Designing a minibinder against [ribosomal protein bS18]-alanine N-acetyltransferase

Target sequence: MIRTMQASDVDSVAQIEKLVQTHPWSRQQFIESLNSYQCTVIELNSKVVGFCILQPVLDEANLLLMAVDPKMQGQGLGYELLSASIDQLKNEPVQIFLEVRESNKAAIGLYEKTGFHQIDLRRNYYPTQEGGRENAVIMVKTCTDDFASLF

Starting binder sequence: GLEDLLRILEEYRGRPVVAFVAVIRELRRSRDARLAAEAIREVVLPMERMFEELRDEAEEEGDEEAFRLYKKAYVYAAEQRGALRLWIRRQ

The site on this acetyltransferase combines a strand surface (including Q95, F97, H117, I119 and V140 to T142) with a C-terminal segment carrying F147, L150 and F151. The acidic target residues D59, E60 and E112 flank it. The 91-residue binder lays helix 4 across the strands, while V17 and V21 on its helix 2 meet the C-terminal segment. All structures and binding outcomes here are computed predictions, not measurements.

Each variant is made from, and compared with, the parent, meaning the best design so far.

1. V17M makes predicted binding weaker. The binder's valine on helix 2 sits against both target F147 and F151, whereas methionine keeps only F151. Both side chains are hydrophobic, so the difference is probably one of shape, with the compact valine fitting the pair of rings better than a long, flexible chain.

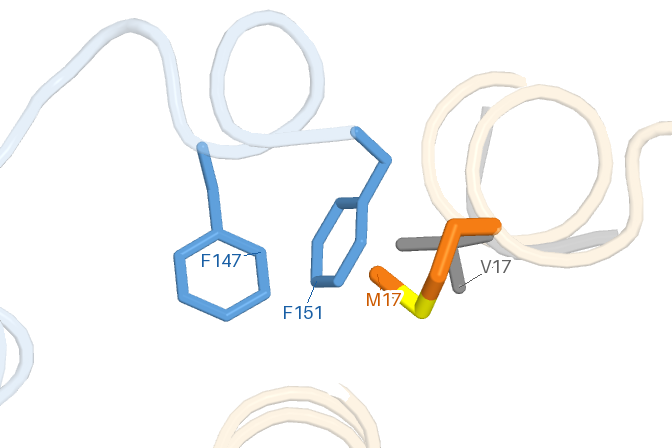
V17M beside target F147 and F151, with the old side chain gray, the new one orange and target residues blue. Throughout, dashed lines are the polar contacts of just the one model drawn; only those that persist from model to model count as bonds in the text.

2. With V75R, predicted binding is much weaker. Binder V75, on helix 4, rests on target Q95, F97 and V140, and with arginine there the binder has no reliable placement. A largely nonpolar patch of strand is likely a costly place to bury a charge.

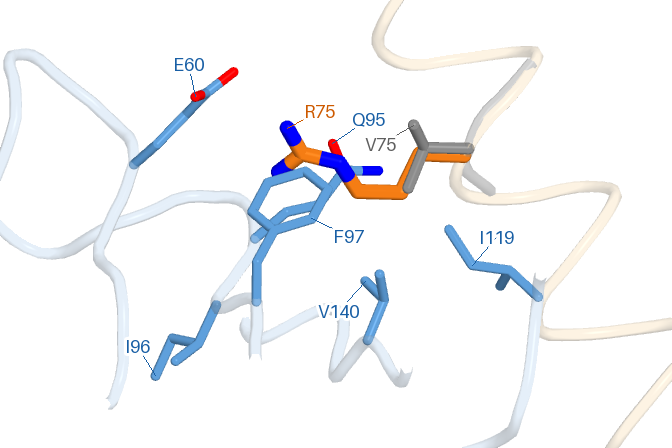
V75R overlaid on the parent's pose, with target Q95, F97, I119 and V140.

3. V17T weakens predicted binding sharply. Threonine is nearly the same shape as valine, but it puts a hydroxyl in place of a methyl at the position facing target F147 and F151, and no convincing complex forms. This suggests that the two rings need a nonpolar partner as well as a good fit.

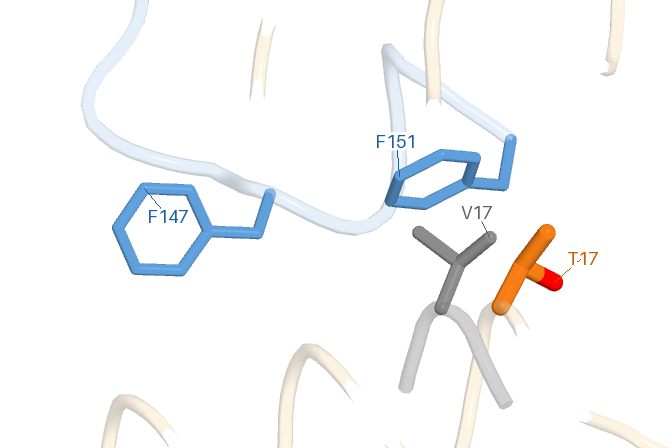
V17T next to target F147 and F151.

4. A83T gives far weaker predicted binding. The binder's alanine on helix 4 lies against target H117, and the threonine variant has no well-defined bound position. There may be too little room beside the histidine ring for a side chain that branches so near the backbone, and threonine is also a poorer helix former.

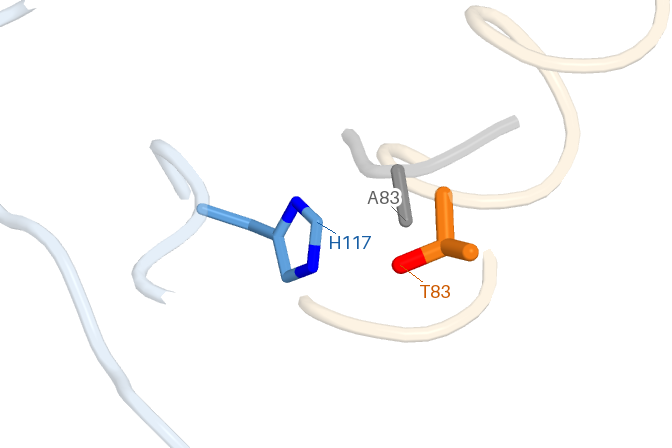
A83T beside target H117.

5. For V17M+L45E+Y76F, predicted binding is weaker. Binder M17 again lacks the contact with target F147, and position 45 on helix 3 stays off the interface. Binder F76 keeps target F147 but trades T142 for L150 and F151, while binder K72 loses its salt bridge to target D59. Since V17M is unfavorable alone, the result says little about the other two substitutions.

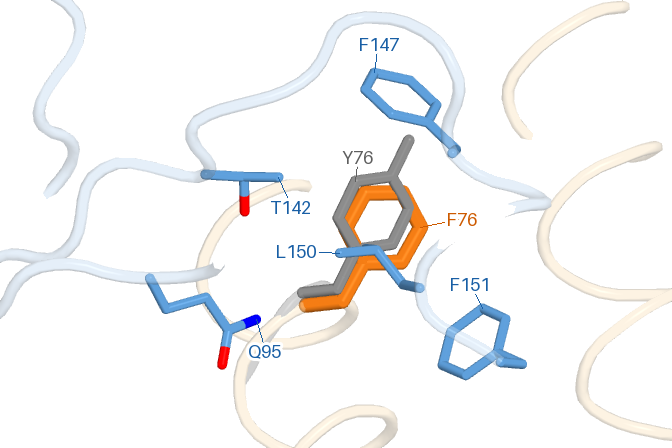
Y76F among target T142, F147, L150 and F151.

6. V17K+K72N+V75A leaves predicted binding much weaker. The binder cannot be placed with confidence, and each substitution offers a possible reason. Lysine brings a charge to target F147 and F151, asparagine cannot replace the salt bridge to target D59, and alanine offers less surface to target F97 and V140. Their effects cannot be separated.

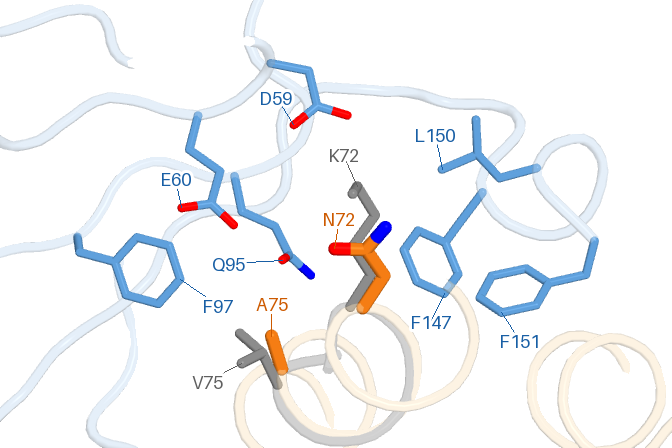
K72N+V75A overlaid on the parent's pose, near target D59, Q95, F97 and F147.

7. Predicted binding for V17M+V23I is weaker than for the parent. Binder position 23 makes no lasting target contact as either valine or isoleucine, and M17 once more touches target F151 without F147. The simplest reading is that V23I does not make up for the methionine.

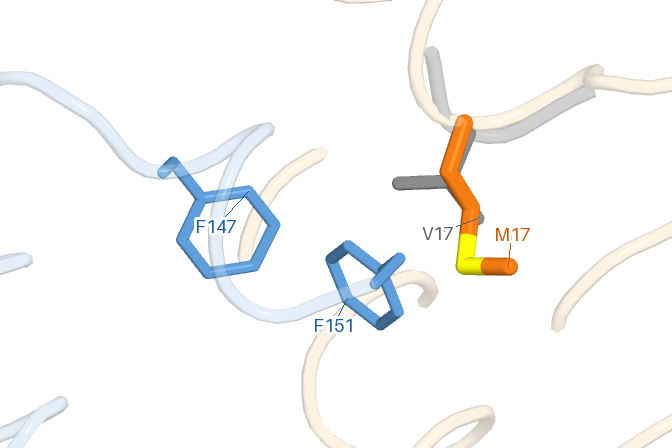
V17M with target F147 and F151.

8. A78G+E79R+L86I makes predicted binding far weaker. In the parent, these helix 4 positions meet target I119, the H117/K141/T142 cluster and E112 respectively, but the variant finds no dependable pose. Glycine removes a packing methyl and tends to loosen helices, while arginine replaces a hydrogen-bond acceptor for target T142 with a positive charge near K141. Any of the three substitutions could contribute.

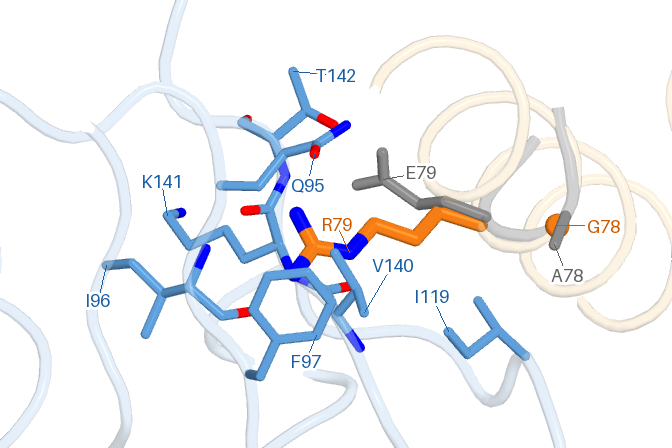
A78G+E79R overlaid on the parent's pose, with target I119, V140, K141 and T142.

9. With V21E+R25E+Y76F, predicted binding is stronger, and this variant becomes the parent. Binder E21 keeps the contact with target A148 and adds hydrogen bonds to the backbone of F147 and A148, which may outweigh the like charge of nearby target D146. Binder E25 has no steady partner, and F76 touches target T142 and F147 as the tyrosine does. Elsewhere, binder R89 gains a salt bridge to target E112, and binder E79 hydrogen-bonds to target H117 while losing contacts at K141 and T142. No single substitution can take the credit.

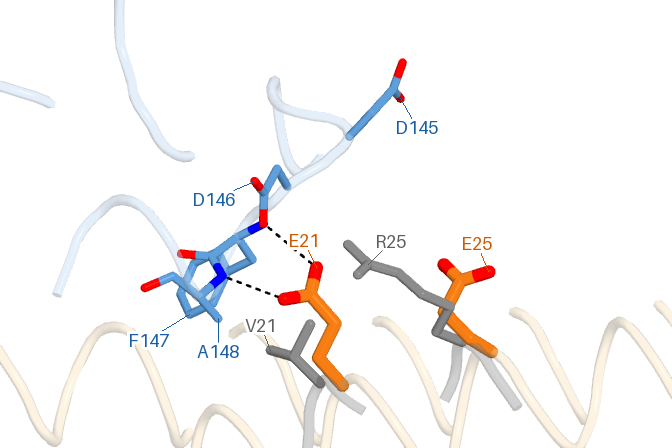
V21E+R25E with target D145, D146, F147 and A148.

10. A77M strengthens predicted binding and is carried forward. Neither side chain at this helix 4 position touches the target consistently here, although a salt bridge appears between binder R68 and target D59. The direct contacts do not explain the gain; methionine may alter the binder's own packing.

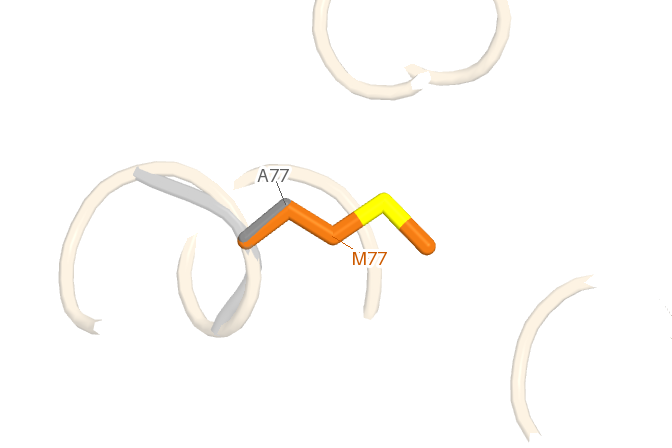
A77M, with no target residue close enough to be drawn.

11. W87F+R89Q gives stronger predicted binding, so both substitutions join the parent. Binder position 87 has no regular target contact before or after, and Q89 gives up the salt bridge to target E112. On helix 2, binder P16 takes over from V17 against target F147, A148 and F151. That suggests a shift in how the binder sits, though the contacts do not show which substitution causes it or why it helps.

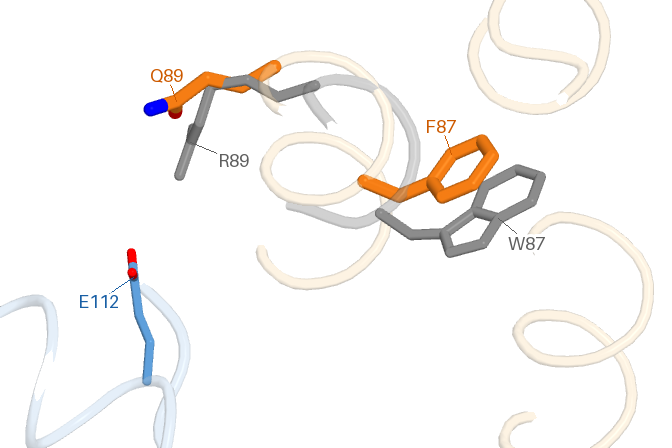
W87F+R89Q with target E112.

12. K72I+F76Y makes predicted binding much weaker. Binder I72 still touches target V94 and F147 and keeps the backbone hydrogen bond to Q95, but the lysine's salt bridges to target D59 and D146 are gone. Binder Y76 loses target F151, and V17 replaces P16 as the helix 2 contact for that ring and F147. Lost charge pairing is a plausible cause, but the restored hydroxyl may matter too.

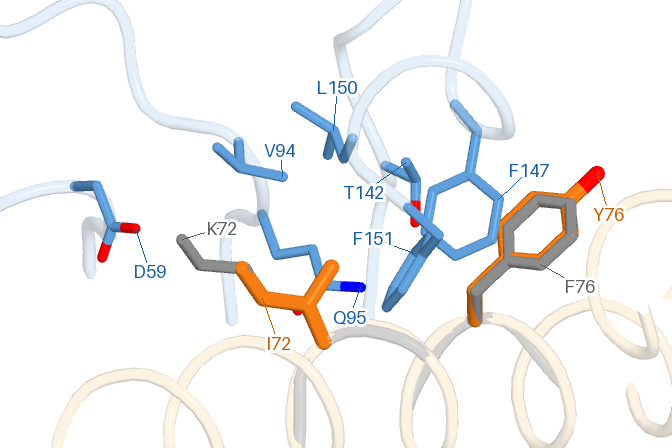
K72I+F76Y among target D59, V94, T142, F147 and F151.

13. With E79H, predicted binding is far weaker. In this parent, binder E79 lies against target H117, K141 and T142 and hydrogen-bonds to both the side chain and backbone of T142. Histidine keeps those neighbors but bonds to the backbone of target G115 and V140 instead, and the salt bridge from binder R90 to target E112 disappears. The new bonds apparently cannot replace a carboxylate held by T142 beside a lysine.

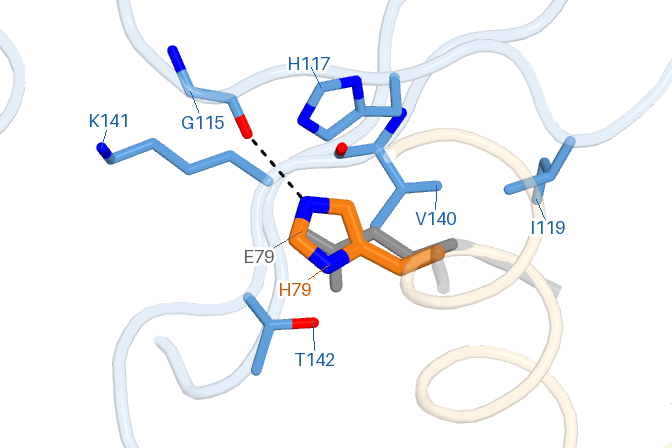
E79H with target G115, H117, V140, K141 and T142.

14. M77I+E79L+L86F weakens predicted binding greatly. In the current parent, binder M77 reaches target F151 and binder L86 leans on target E112, whereas the variant has no trustworthy bound arrangement. Leucine at binder position 79 cannot make the glutamate's hydrogen bonds to target T142, which fits variant 13, although the two hydrophobic swaps may also disturb packing.

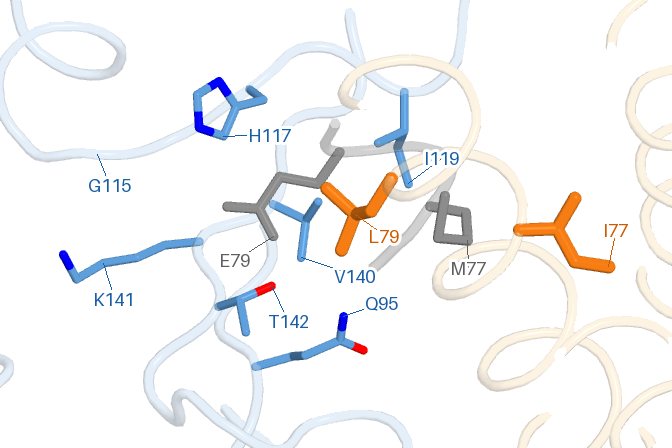
M77I+E79L with target H117, V140, K141 and T142.

15. For F51Y+K71R+F76A, predicted binding is much weaker. Binder R71 preserves the salt bridge to target E60. On binder helix 3, Y51 keeps target F151 but loses L150, and binder A76 keeps only target F147, losing T142 and F151. Thinner hydrophobic cover over the target's C-terminal segment is the likeliest explanation, though no substitution is tested alone.

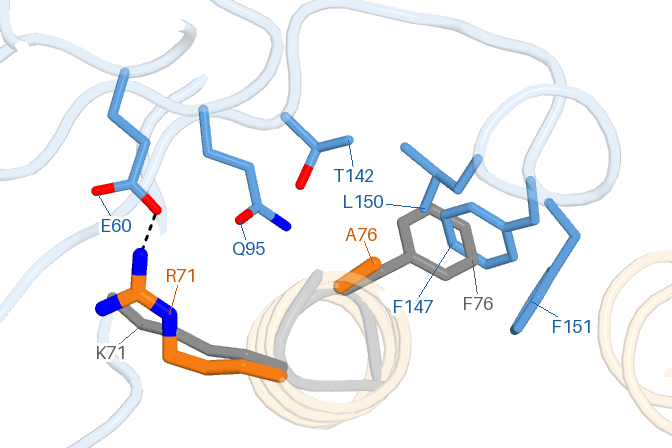
K71R+F76A near target E60, T142, F147 and F151.

16. G14I+K72H+A83V yields far weaker predicted binding. The binder's loop residue G14 shares a backbone hydrogen bond with target F151, whereas isoleucine only grazes target A148. Binder H72 hydrogen-bonds to target D146 but forms neither of the lysine's salt bridges. Binder V83 still meets target H117, while binder E79 loses that contact. Crowding by a branched side chain would agree with A83T, but all three substitutions are suspects.

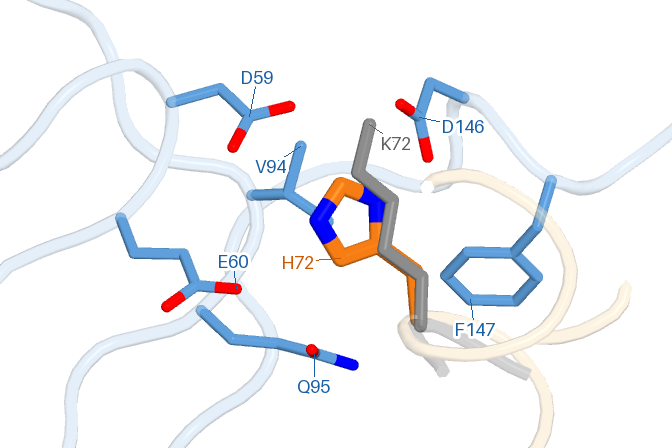
K72H among target D59, V94, Q95, D146 and F147.

17. V75F leaves predicted binding about the same, and the parent keeps its valine. The binder's new ring stays on target F97 and reaches I119, giving up Q95 and V140. This patch evidently has room for a larger side chain, which suggests that the trouble with V75R is charge more than bulk.

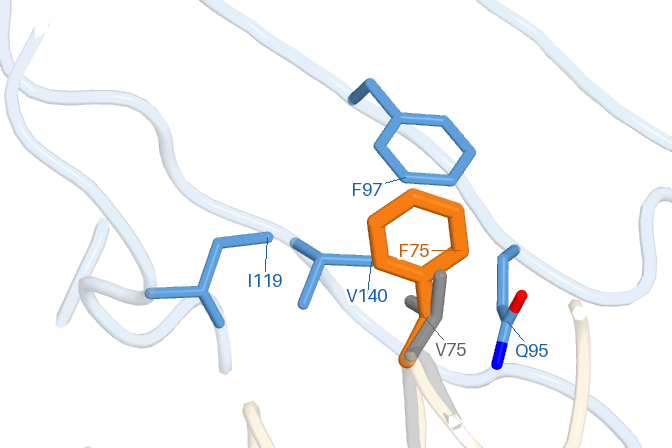
V75F beside target Q95, F97, I119 and V140.

18. Predicted binding for F76I+R90H is much weaker. Binder I76 holds target F147 and F151 and adds L150, but no longer reaches T142. Binder H90 loses the salt bridge to target E112, and binder P16, F51 and L69 each shed a contact with the target's C-terminal segment. The missing ring, the missing charge or both could be responsible.

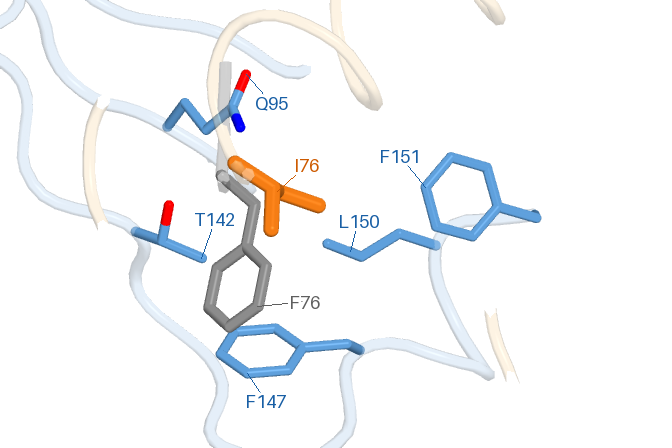
F76I with target T142, F147, L150 and F151.

The best design overall is variant 11, which carries V21E+R25E+Y76F+A77M+W87F+R89Q. Its predicted binding is far stronger than that of the starting design, and its interface is modelled with confidence.

Final binder sequence: GLEDLLRILEEYRGRPVVAFEAVIEELRRSRDARLAAEAIREVVLPMERMFEELRDEAEEEGDEEAFRLYKKAYVFMAEQRGALRLFIQRQ

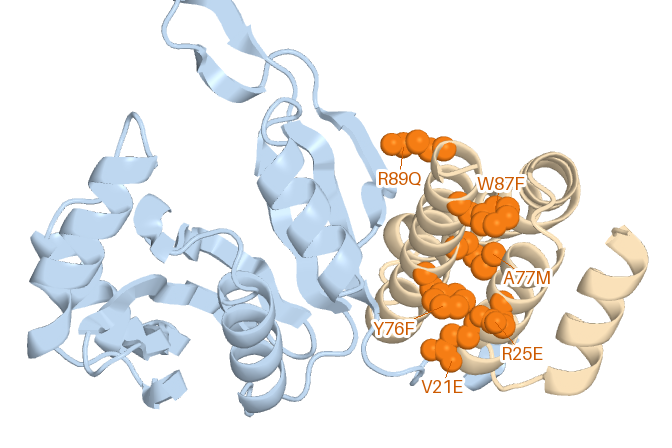
The final complex, with the target pale blue, the binder pale orange and the side chains that differ from the start as orange spheres.

The predictions favor a binder whose helix 4 carries the interface along the target's strands. The clearest evidence comes from single substitutions. Binder position 75 needs a nonpolar side chain, valine or phenylalanine, over target F97. Position 79 favors glutamate, hydrogen-bonded to target T142, and position 83 favors a small alanine against target H117.

Around target F147, L150 and F151, the predictions favor a hydrophobic cradle, which includes binder P16, F51, L69, F76 and M77. Methionine at 77 helps on its own, possibly indirectly, while the case for phenylalanine at 76 rests on combined substitutions. So does the case for glycine at binder position 14, and for pairing binder K72 with target D59 and D146 and binder R90 with target E112. Binder K71 adds a salt bridge to target E60. The retained binder residues E21, E25, F87 and Q89 make no steady target contact in the final complex, so their individual value is uncertain.

The changes to avoid in the binder, on these predictions, are methionine or a polar residue at 17 where it faces the target's phenylalanines, arginine at 75, a branched residue at 83, and replacement of E79. Giving up the lysine at 72 or the ring at 76 also looks risky.